# Designing a nanobody against a Lacticaseibacillus ACT domain protein

The target is an ACT domain-containing protein from Lacticaseibacillus, and the binder is a 122-residue nanobody.

Target sequence: MNVIVSVFGQDRVGIVAAIAAALAKENVNILEITQSIFKGNFTMMISAQLPEDADFATIRDHLQTAAAQLEMTVQMQRQELFDAMHKL

Starting nanobody: QVQLVESGGGVVQAGGSLRLSCAASGSIAGIAMMAWYRQAPGNVRRLVAAIFPEIDDINYEDSVRGRFTISRDNAENTVSLQMNSLKPEDTAIYYCNVLALLKGTSRYKSSWGQGTQVTVSS

This is the structural model for those sequences.
Amino acid sequence: MNVIVSVFGQDRVGIVAAIAAALAKENVNILEITQSIFKGNFTMMISAQLPEDADFATIRDHLQTAAAQLEMTVQMQRQELFDAMHKL
Amino acid sequence: QVQLVESGGGVVQAGGSLRLSCAASGSIAGIAMMAWYRQAPGNVRRLVAAIFPEIDDINYEDSVRGRFTISRDNAENTVSLQMNSLKPEDTAIYYCNVLALLKGTSRYKSSWGQGTQVTVSS
Repeated sequence: MNVIVSVFGQDRVGIVAAIAAALAKENVNILEITQSIFKGNFTMMISAQLPEDADFATIRDHLQTAAAQLEMTVQMQRQELFDAMHKL
Repeated sequence: QVQLVESGGGVVQAGGSLRLSCAASGSIAGIAMMAWYRQAPGNVRRLVAAIFPEIDDINYEDSVRGRFTISRDNAENTVSLQMNSLKPEDTAIYYCNVLALLKGTSRYKSSWGQGTQVTVSS
């Protein structure tokens, strides 16, 4: 299952590595990351693939908990839902 | 582009050792993760070990903790996996994975090696 992970918060050293570590613990395959920093605000979008045996809600909750410890907000969406929200 | 060169796979007896190596080269501005994954037949590709240089963190799958050691050569963008006390259950294709910041961009890309077979016989 393909997902989009969005990360928001204040820019801090090591955010990409820390989020990558949290995803790796869940066996999530990171495909690509795009990031932007604007006036100290960090945003990052991650294209990723969940394992076939994964529970979406469990991974989302674990990732949100890990991100909160970094003072970041995380959202995880199924790729097809993300695509549907961005169509005319 | 990021290129990965893997080496070190093979066939060993149970209880034996192997060392896998993977060198990353190309347009790399930084490395967020260097990792080894494995895939046994009929299973998903699963993390074995990962190293996160910028935060000094290392992660191991529970089944390999204490037997495998991941290490990184800071000068060469090379990651190694020392595999000791090998068991038949460790038989799989092992893949090197590198998440690297592409030079001149704000993009990280995940790159994969071609895979190397590790076979542990009883």

The target site comprises an alanine-rich helix (Val16 to Lys25), a strand (Asn29 to Gln35) and nearby loop residues, including Gly14, Asn27, Glu52 and Asp53. The nanobody's CDR2 loop meets the helix, CDR3 runs along the strand, and framework residues add contacts. Numbering is sequential along each chain, not by an antibody scheme.

All structures and outcomes here are computed, not measured. Each variant carries substitutions in the nanobody and is compared with the reference, the best design so far.

## Isoleucine 55 to glycine

Problem: Ile55 in CDR2 rests against target Gly14 and Ala17. What happens when it becomes glycine?

Solution: The variant is predicted to diminish binding. No reliable pose emerges, perhaps because glycine leaves this shallow surface uncovered and loosens the loop.

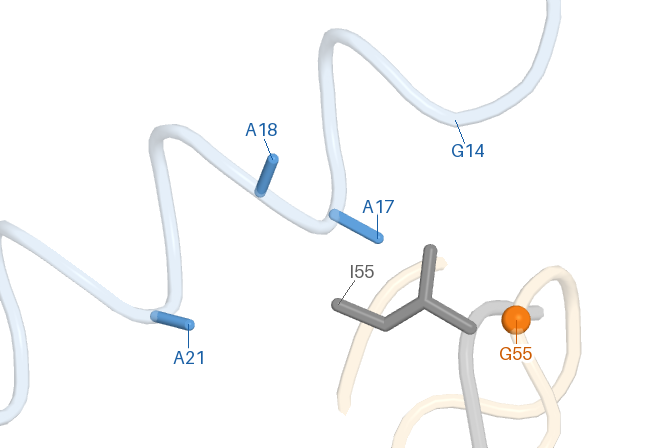
Isoleucine 55 to glycine near target Gly14, Ala17 and Ala18, with the old side chain gray, the new orange and the target blue. Only one of the repeated predictions is pictured each time, with dashes for its possible hydrogen bonds; some don't hold up in repeat predictions, and the text doesn't count them.

## Phenylalanine 52 to tyrosine, tyrosine 108 to valine

Problem: Phe52 in CDR2 covers target Ala20 and Ala21. Tyr108 in CDR3 contacts target Val16 and Ile33, sharing a backbone hydrogen bond with the latter. How do tyrosine and valine compare?

Solution: Together they are predicted to diminish binding. Tyr52 keeps both alanines, but Val108 no longer reaches Val16, and binder Ser110 loses its backbone bond to target Leu31. The shorter valine is a plausible cause, though untested alone.

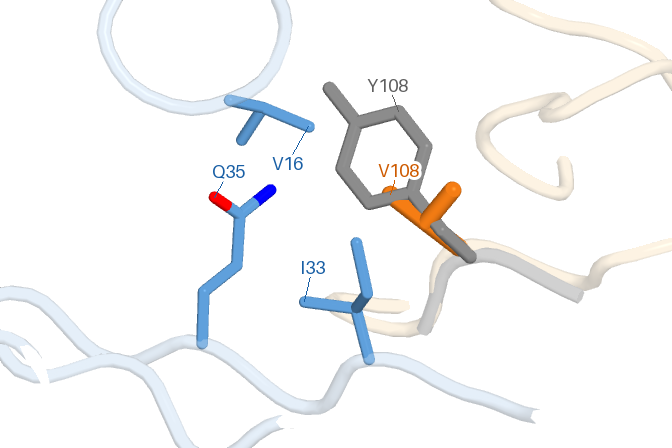
Tyrosine 108 to valine beside target Val16, Ile33 and Gln35.

## Aspartate 57 to glutamate, serine 106 to asparagine

Problem: Asp57 in CDR2 grazes target Ala21, and Ser106 in CDR3 pairs its backbone with target Gln35. What follows from lengthening both?

Solution: The pair is predicted to boost binding and enters the reference. Glu57 remains peripheral, while Asn106 keeps the pairing, lies against Gln35 and adds a hydrogen bond to its backbone. That extra grip may explain the gain, but either substitution could contribute.

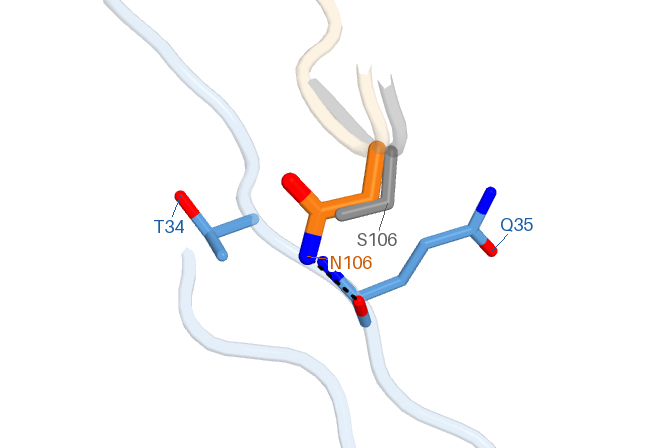
Serine 106 to asparagine beside target Thr34 and Gln35.

## Leucine 99 to phenylalanine, tyrosine 108 to alanine

Problem: Leu99 in CDR3 sits against target Ile30 and Ile33, and Tyr108 against Val16 and Ile33. What if the first grows and the second shrinks?

Solution: This is predicted to diminish binding sharply. The complex has no dependable pose. Crowding at 99, lost coverage at 108, or both could be responsible.

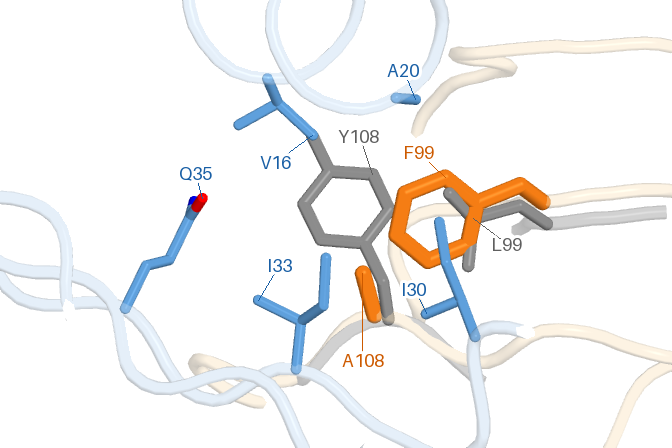
Leucine 99 to phenylalanine and tyrosine 108 to alanine around target Val16, Ile30 and Ile33.

## Leucine 99 to methionine

Problem: How does flexible methionine compare with Leu99 against target Ile30 and Ile33?

Solution: Methionine is predicted to diminish binding. It touches both isoleucines and adds target Ala20, but binder Asn106 and Ser110 lose their backbone pairings with the strand. The longer side chain may nudge CDR3 out of alignment.

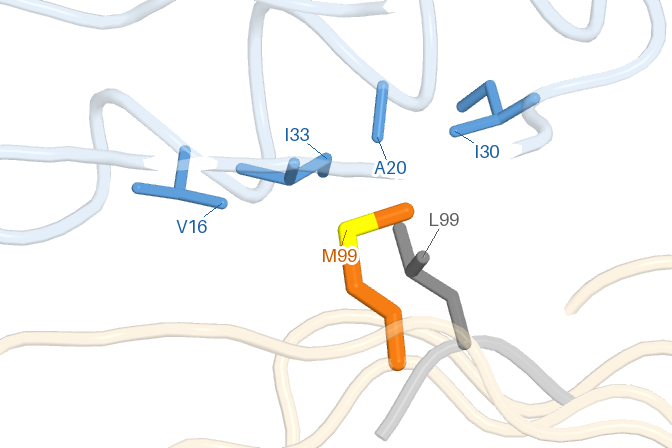
Leucine 99 to methionine among target Ala20, Ile30 and Ile33.

## Leucine 99 to lysine

Problem: What does lysine do where Leu99 meets target Ile30 and Ile33?

Solution: It is predicted to diminish binding greatly. Placement of the nanobody becomes uncertain, probably because burying a charge among nonpolar residues is costly.

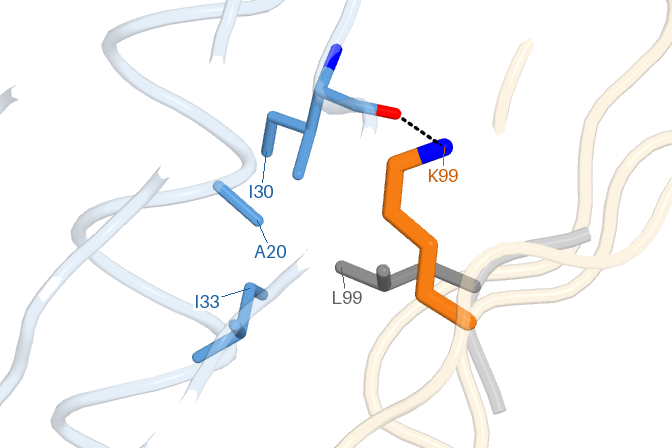
Leucine 99 to lysine near target Ala20, Ile30 and Ile33.

## Isoleucine 55 to phenylalanine, leucine 99 to asparagine

Problem: Ile55 contacts target Gly14 and Ala17, and Leu99 contacts Ile30 and Ile33. How do a ring and an amide fare in their places?

Solution: The combination is predicted to diminish binding severely. No trustworthy pose results. Polar asparagine seems ill suited to the isoleucines, and the ring's role cannot be separated.

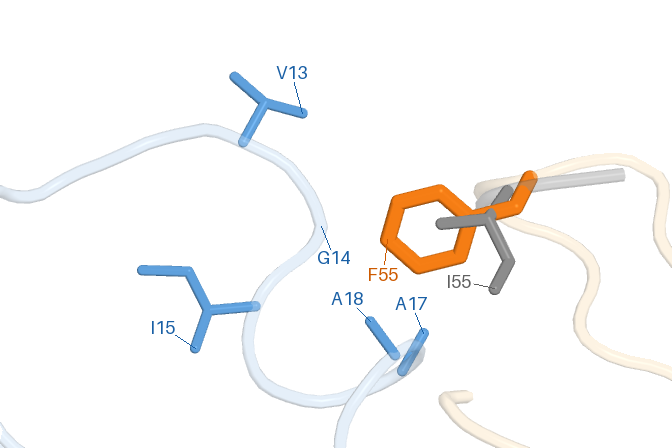
Isoleucine 55 to phenylalanine near target Gly14, Ala17 and Ala18, with the variant laid onto the reference pose.

## Leucine 99 to phenylalanine

Problem: With Tyr108 retained, what happens when phenylalanine replaces Leu99 against target Ile30 and Ile33?

Solution: Even alone, it is predicted to diminish binding sharply. The pose is again unreliable. Being hydrophobic is apparently not enough here, and the rigid ring may not fit.

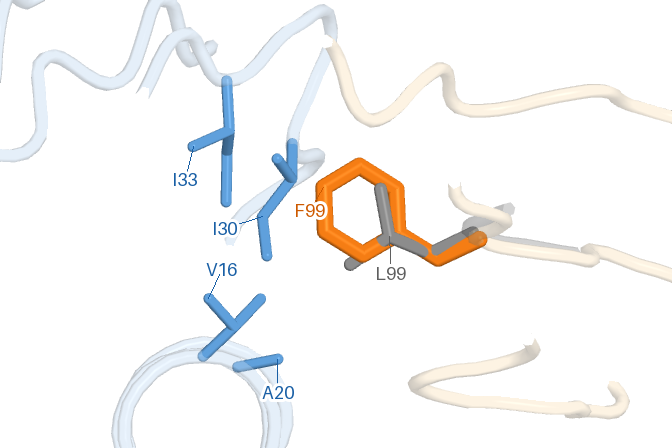
Leucine 99 to phenylalanine among target Val16, Ala20, Ile30 and Ile33.

## Tyrosine 108 to glutamine, serine 110 to valine

Problem: Tyr108 covers target Val16 and Ile33. Ser110 in CDR3 touches target Leu31 and hydrogen-bonds to the backbones of Ile30 and Leu31. What do glutamine and valine change?

Solution: They are predicted to diminish binding. Gln108 still reaches both partners but loses its backbone bond to Ile33, while Val110 only brushes the strand. New contacts elsewhere apparently cannot offset the weakened pairing.

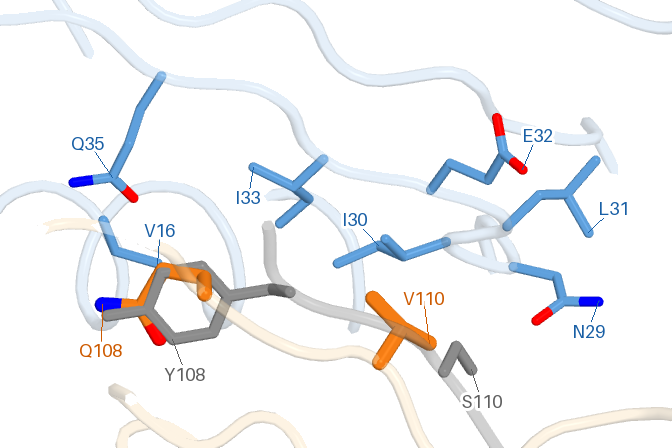
Tyrosine 108 to glutamine and serine 110 to valine near target Val16, Ile30, Leu31 and Ile33.

## Arginine 107 to lysine, serine 110 to methionine

Problem: Arg107 in CDR3 forms a salt bridge with target Glu32, and Ser110 bonds to Ile30 and Leu31. How does this pair of substitutions fare?

Solution: The variant is predicted to diminish binding. Lys107 preserves the bridge, but Met110 touches Ile30 without either hydrogen bond, and binder Trp112 leaves target Asn29. Bulk at 110 may hold the chains apart.

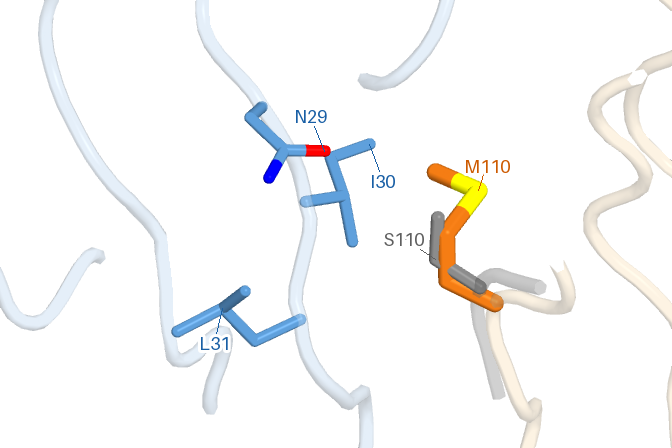
Serine 110 to methionine beside target Asn29, Ile30 and Leu31.

## Phenylalanine 52 to arginine

Problem: Phe52 lies over target Ala20 and Ala21. What does arginine do there?

Solution: Arginine is predicted to diminish binding. It contacts target Ala17, Ala18 and Ala21, while binder Ile55 loses Ala17. These alanines offer no opposite charge and probably suit a flat, nonpolar ring better.

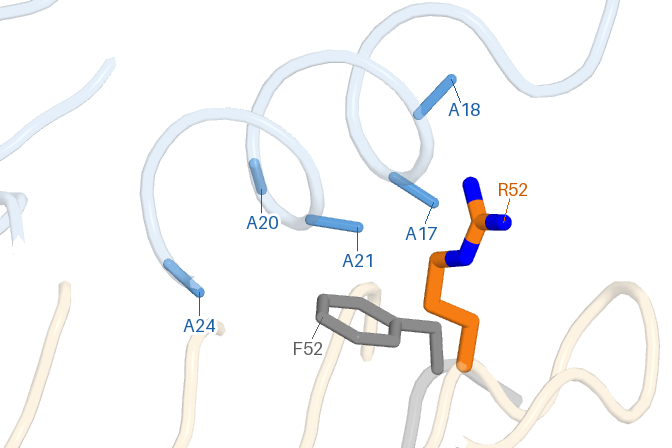
Phenylalanine 52 to arginine over target Ala17, Ala18, Ala20 and Ala21.

## Asparagine 59 to threonine, arginine 107 to lysine

Problem: Asn59 in CDR2 skims target Ala21 and Lys25, while Arg107 bridges to Glu32. What do threonine and lysine bring?

Solution: They are predicted to boost binding, and both are carried forward. Thr59 settles against Lys25, whereas Lys107 makes only light strand contact, without the bridge. Threonine's methyl group may suit the hydrocarbon stem of Lys25, though neither substitution is isolated.

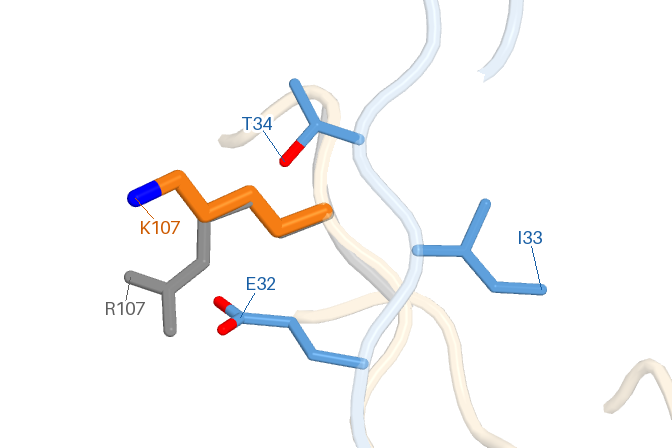
Arginine 107 to lysine beside target Glu32, Ile33 and Thr34.

## Tyrosine 108 to aspartate

Problem: Tyr108 spans target Val16 and Ile33 and bonds to the latter's backbone. How does aspartate compare?

Solution: Aspartate is predicted to diminish binding greatly. It keeps the Ile33 contacts but loses Val16, even as binder Lys107 gains a bridge to target Glu32. A short, charged side chain likely makes a poor cover for this hydrophobic patch.

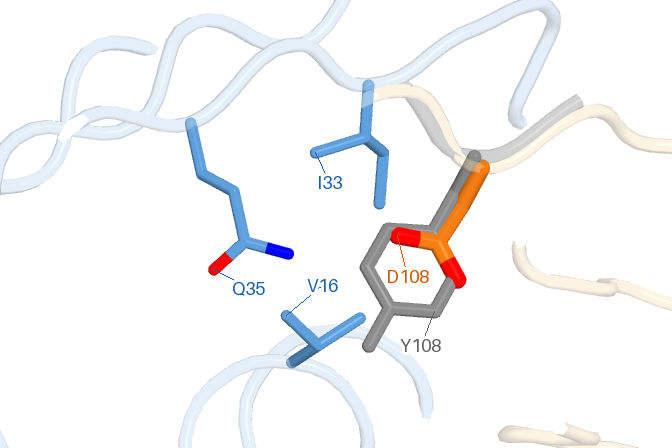
Tyrosine 108 to aspartate near target Val16, Ile33 and Gln35.

## Threonine 59 to asparagine, asparagine 106 to phenylalanine

Problem: Thr59 leans on target Lys25, and Asn106 makes two hydrogen bonds to Gln35. What follows from restoring asparagine at 59 and placing a ring at 106?

Solution: This pairing is predicted to diminish binding. Both new residues make only glancing contact, and the Gln35 bonds disappear. Either loss could matter, and a regained bridge from Lys107 to target Glu32 does not compensate.

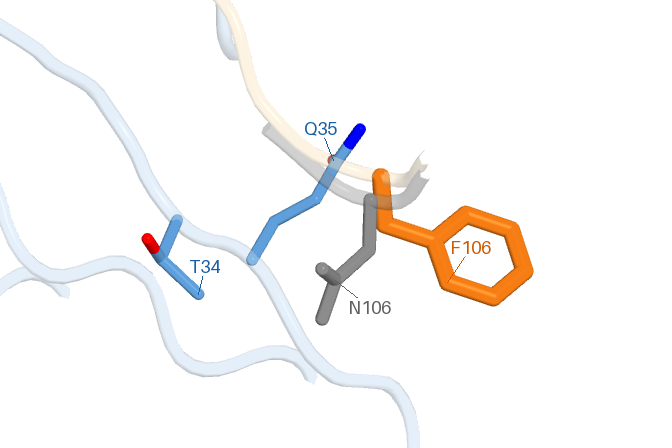
Asparagine 106 to phenylalanine beside target Thr34 and Gln35.

## Leucine 99 to tryptophan, tyrosine 108 to leucine

Problem: Leu99 and Tyr108 share target Ile33 and touch Ile30 and Val16, respectively. What if tryptophan and leucine take over?

Solution: The exchange is predicted to diminish binding severely. No credible pose is found. Given the phenylalanine result, overcrowding at 99 seems likely, leaving the effect of Leu108 unknown.

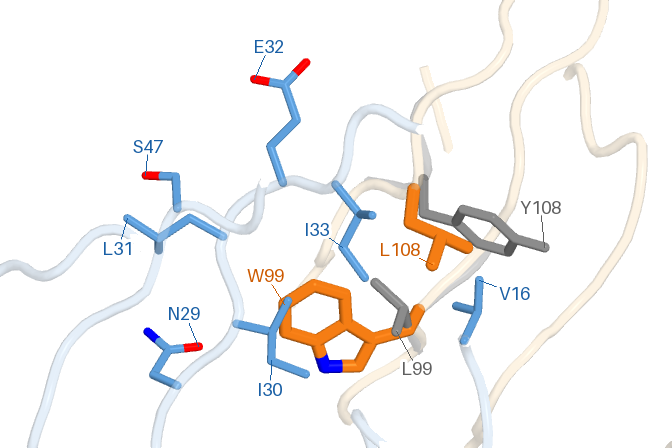
Leucine 99 to tryptophan and tyrosine 108 to leucine near target Val16, Ile30 and Ile33, with the variant laid onto the reference pose.

## Glutamate 54 to serine, serine 110 to tyrosine

Problem: Glu54 in CDR2 grazes target Ala17, and Ser110 bonds to Ile30 and Leu31. How do serine and tyrosine fare?

Solution: Together they are predicted to diminish binding sharply. Ser54 stays marginal, while Tyr110 bonds to Ile30 and touches Ile33 but loses Leu31. The pose shifts, breaking contacts with target Gly14, Lys25 and Asn27, possibly to accommodate the ring.

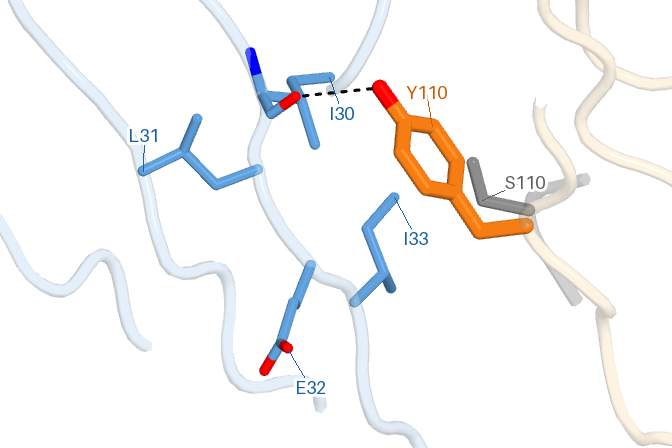
Serine 110 to tyrosine beside target Ile30, Leu31 and Ile33, with the old binder laid onto the new pose.

## Serine 110 to glycine

Problem: Ser110 bonds to target Ile30 through its hydroxyl and to Leu31 through its backbone. What does removing the side chain do?

Solution: Glycine is predicted to boost binding and joins the reference. Only the backbone bond to Leu31 remains, so the contacts do not explain the gain. Glycine may let the backbones fit together with less strain.

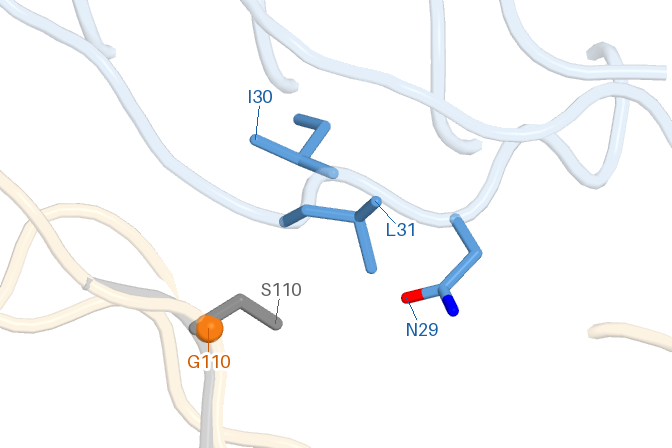
Serine 110 to glycine beside target Asn29, Ile30 and Leu31.

## Phenylalanine 52 to isoleucine, glycine 110 to arginine

Problem: Phe52 covers target Ala20 and Ala21, and Gly110 pairs with Leu31. What happens with isoleucine and arginine?

Solution: The variant is predicted to diminish binding greatly. Its pose is unresolved. Bulk at 110 would fit the earlier pattern, but losing the ring at 52 may also matter.

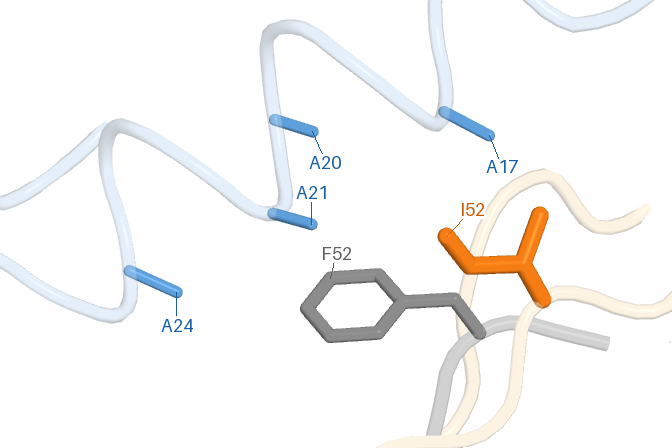
Phenylalanine 52 to isoleucine over target Ala17, Ala20, Ala21 and Ala24.

## The resulting design

The best design combines aspartate 57 to glutamate, asparagine 59 to threonine, serine 106 to asparagine, arginine 107 to lysine and serine 110 to glycine. It is predicted to bind far better than the start, with a confidently modelled interface in which Glu57 now forms a salt bridge with target Lys25.

Final nanobody: QVQLVESGGGVVQAGGSLRLSCAASGSIAGIAMMAWYRQAPGNVRRLVAAIFPEIDEITYEDSVRGRFTISRDNAENTVSLQMNSLKPEDTAIYYCNVLALLKGTNKYKGSWGQGTQVTVSS

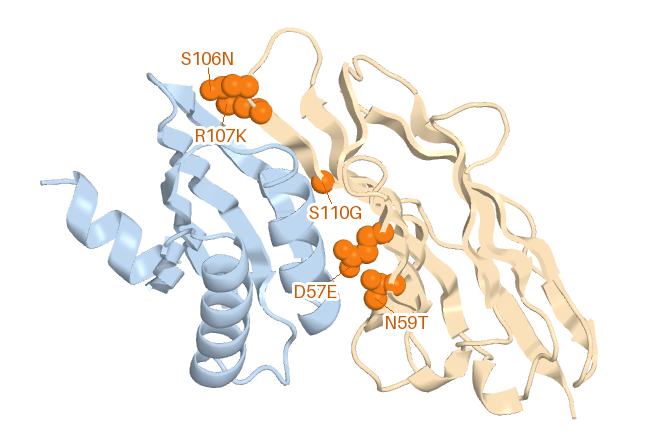
The final complex, with the target pale blue, the binder pale orange and side chains differing from the start as orange spheres.

## What this target wants

The predictions favor a hydrophobic center: binder Leu99 against target Ile30 and Ile33, Tyr108 across Val16 and Ile33, and Phe52 and Ile55 over the helix alanines. Position 99 appears especially strict, with leucine preferred to every replacement tried.

They also favor backbone pairing from binder positions 106, 108 and 110 to target Gln35, Ile33 and Leu31, with glycine at 110. Asn106, Glu57 and Thr59 suit the polar rim, although each arrives alongside another substitution. The salt bridge from 107 to target Glu32 appears dispensable.

On these predictions, avoid charge at 52, 99 and 108, rings at 99, glycine at 55, and probably anything larger than serine at 110.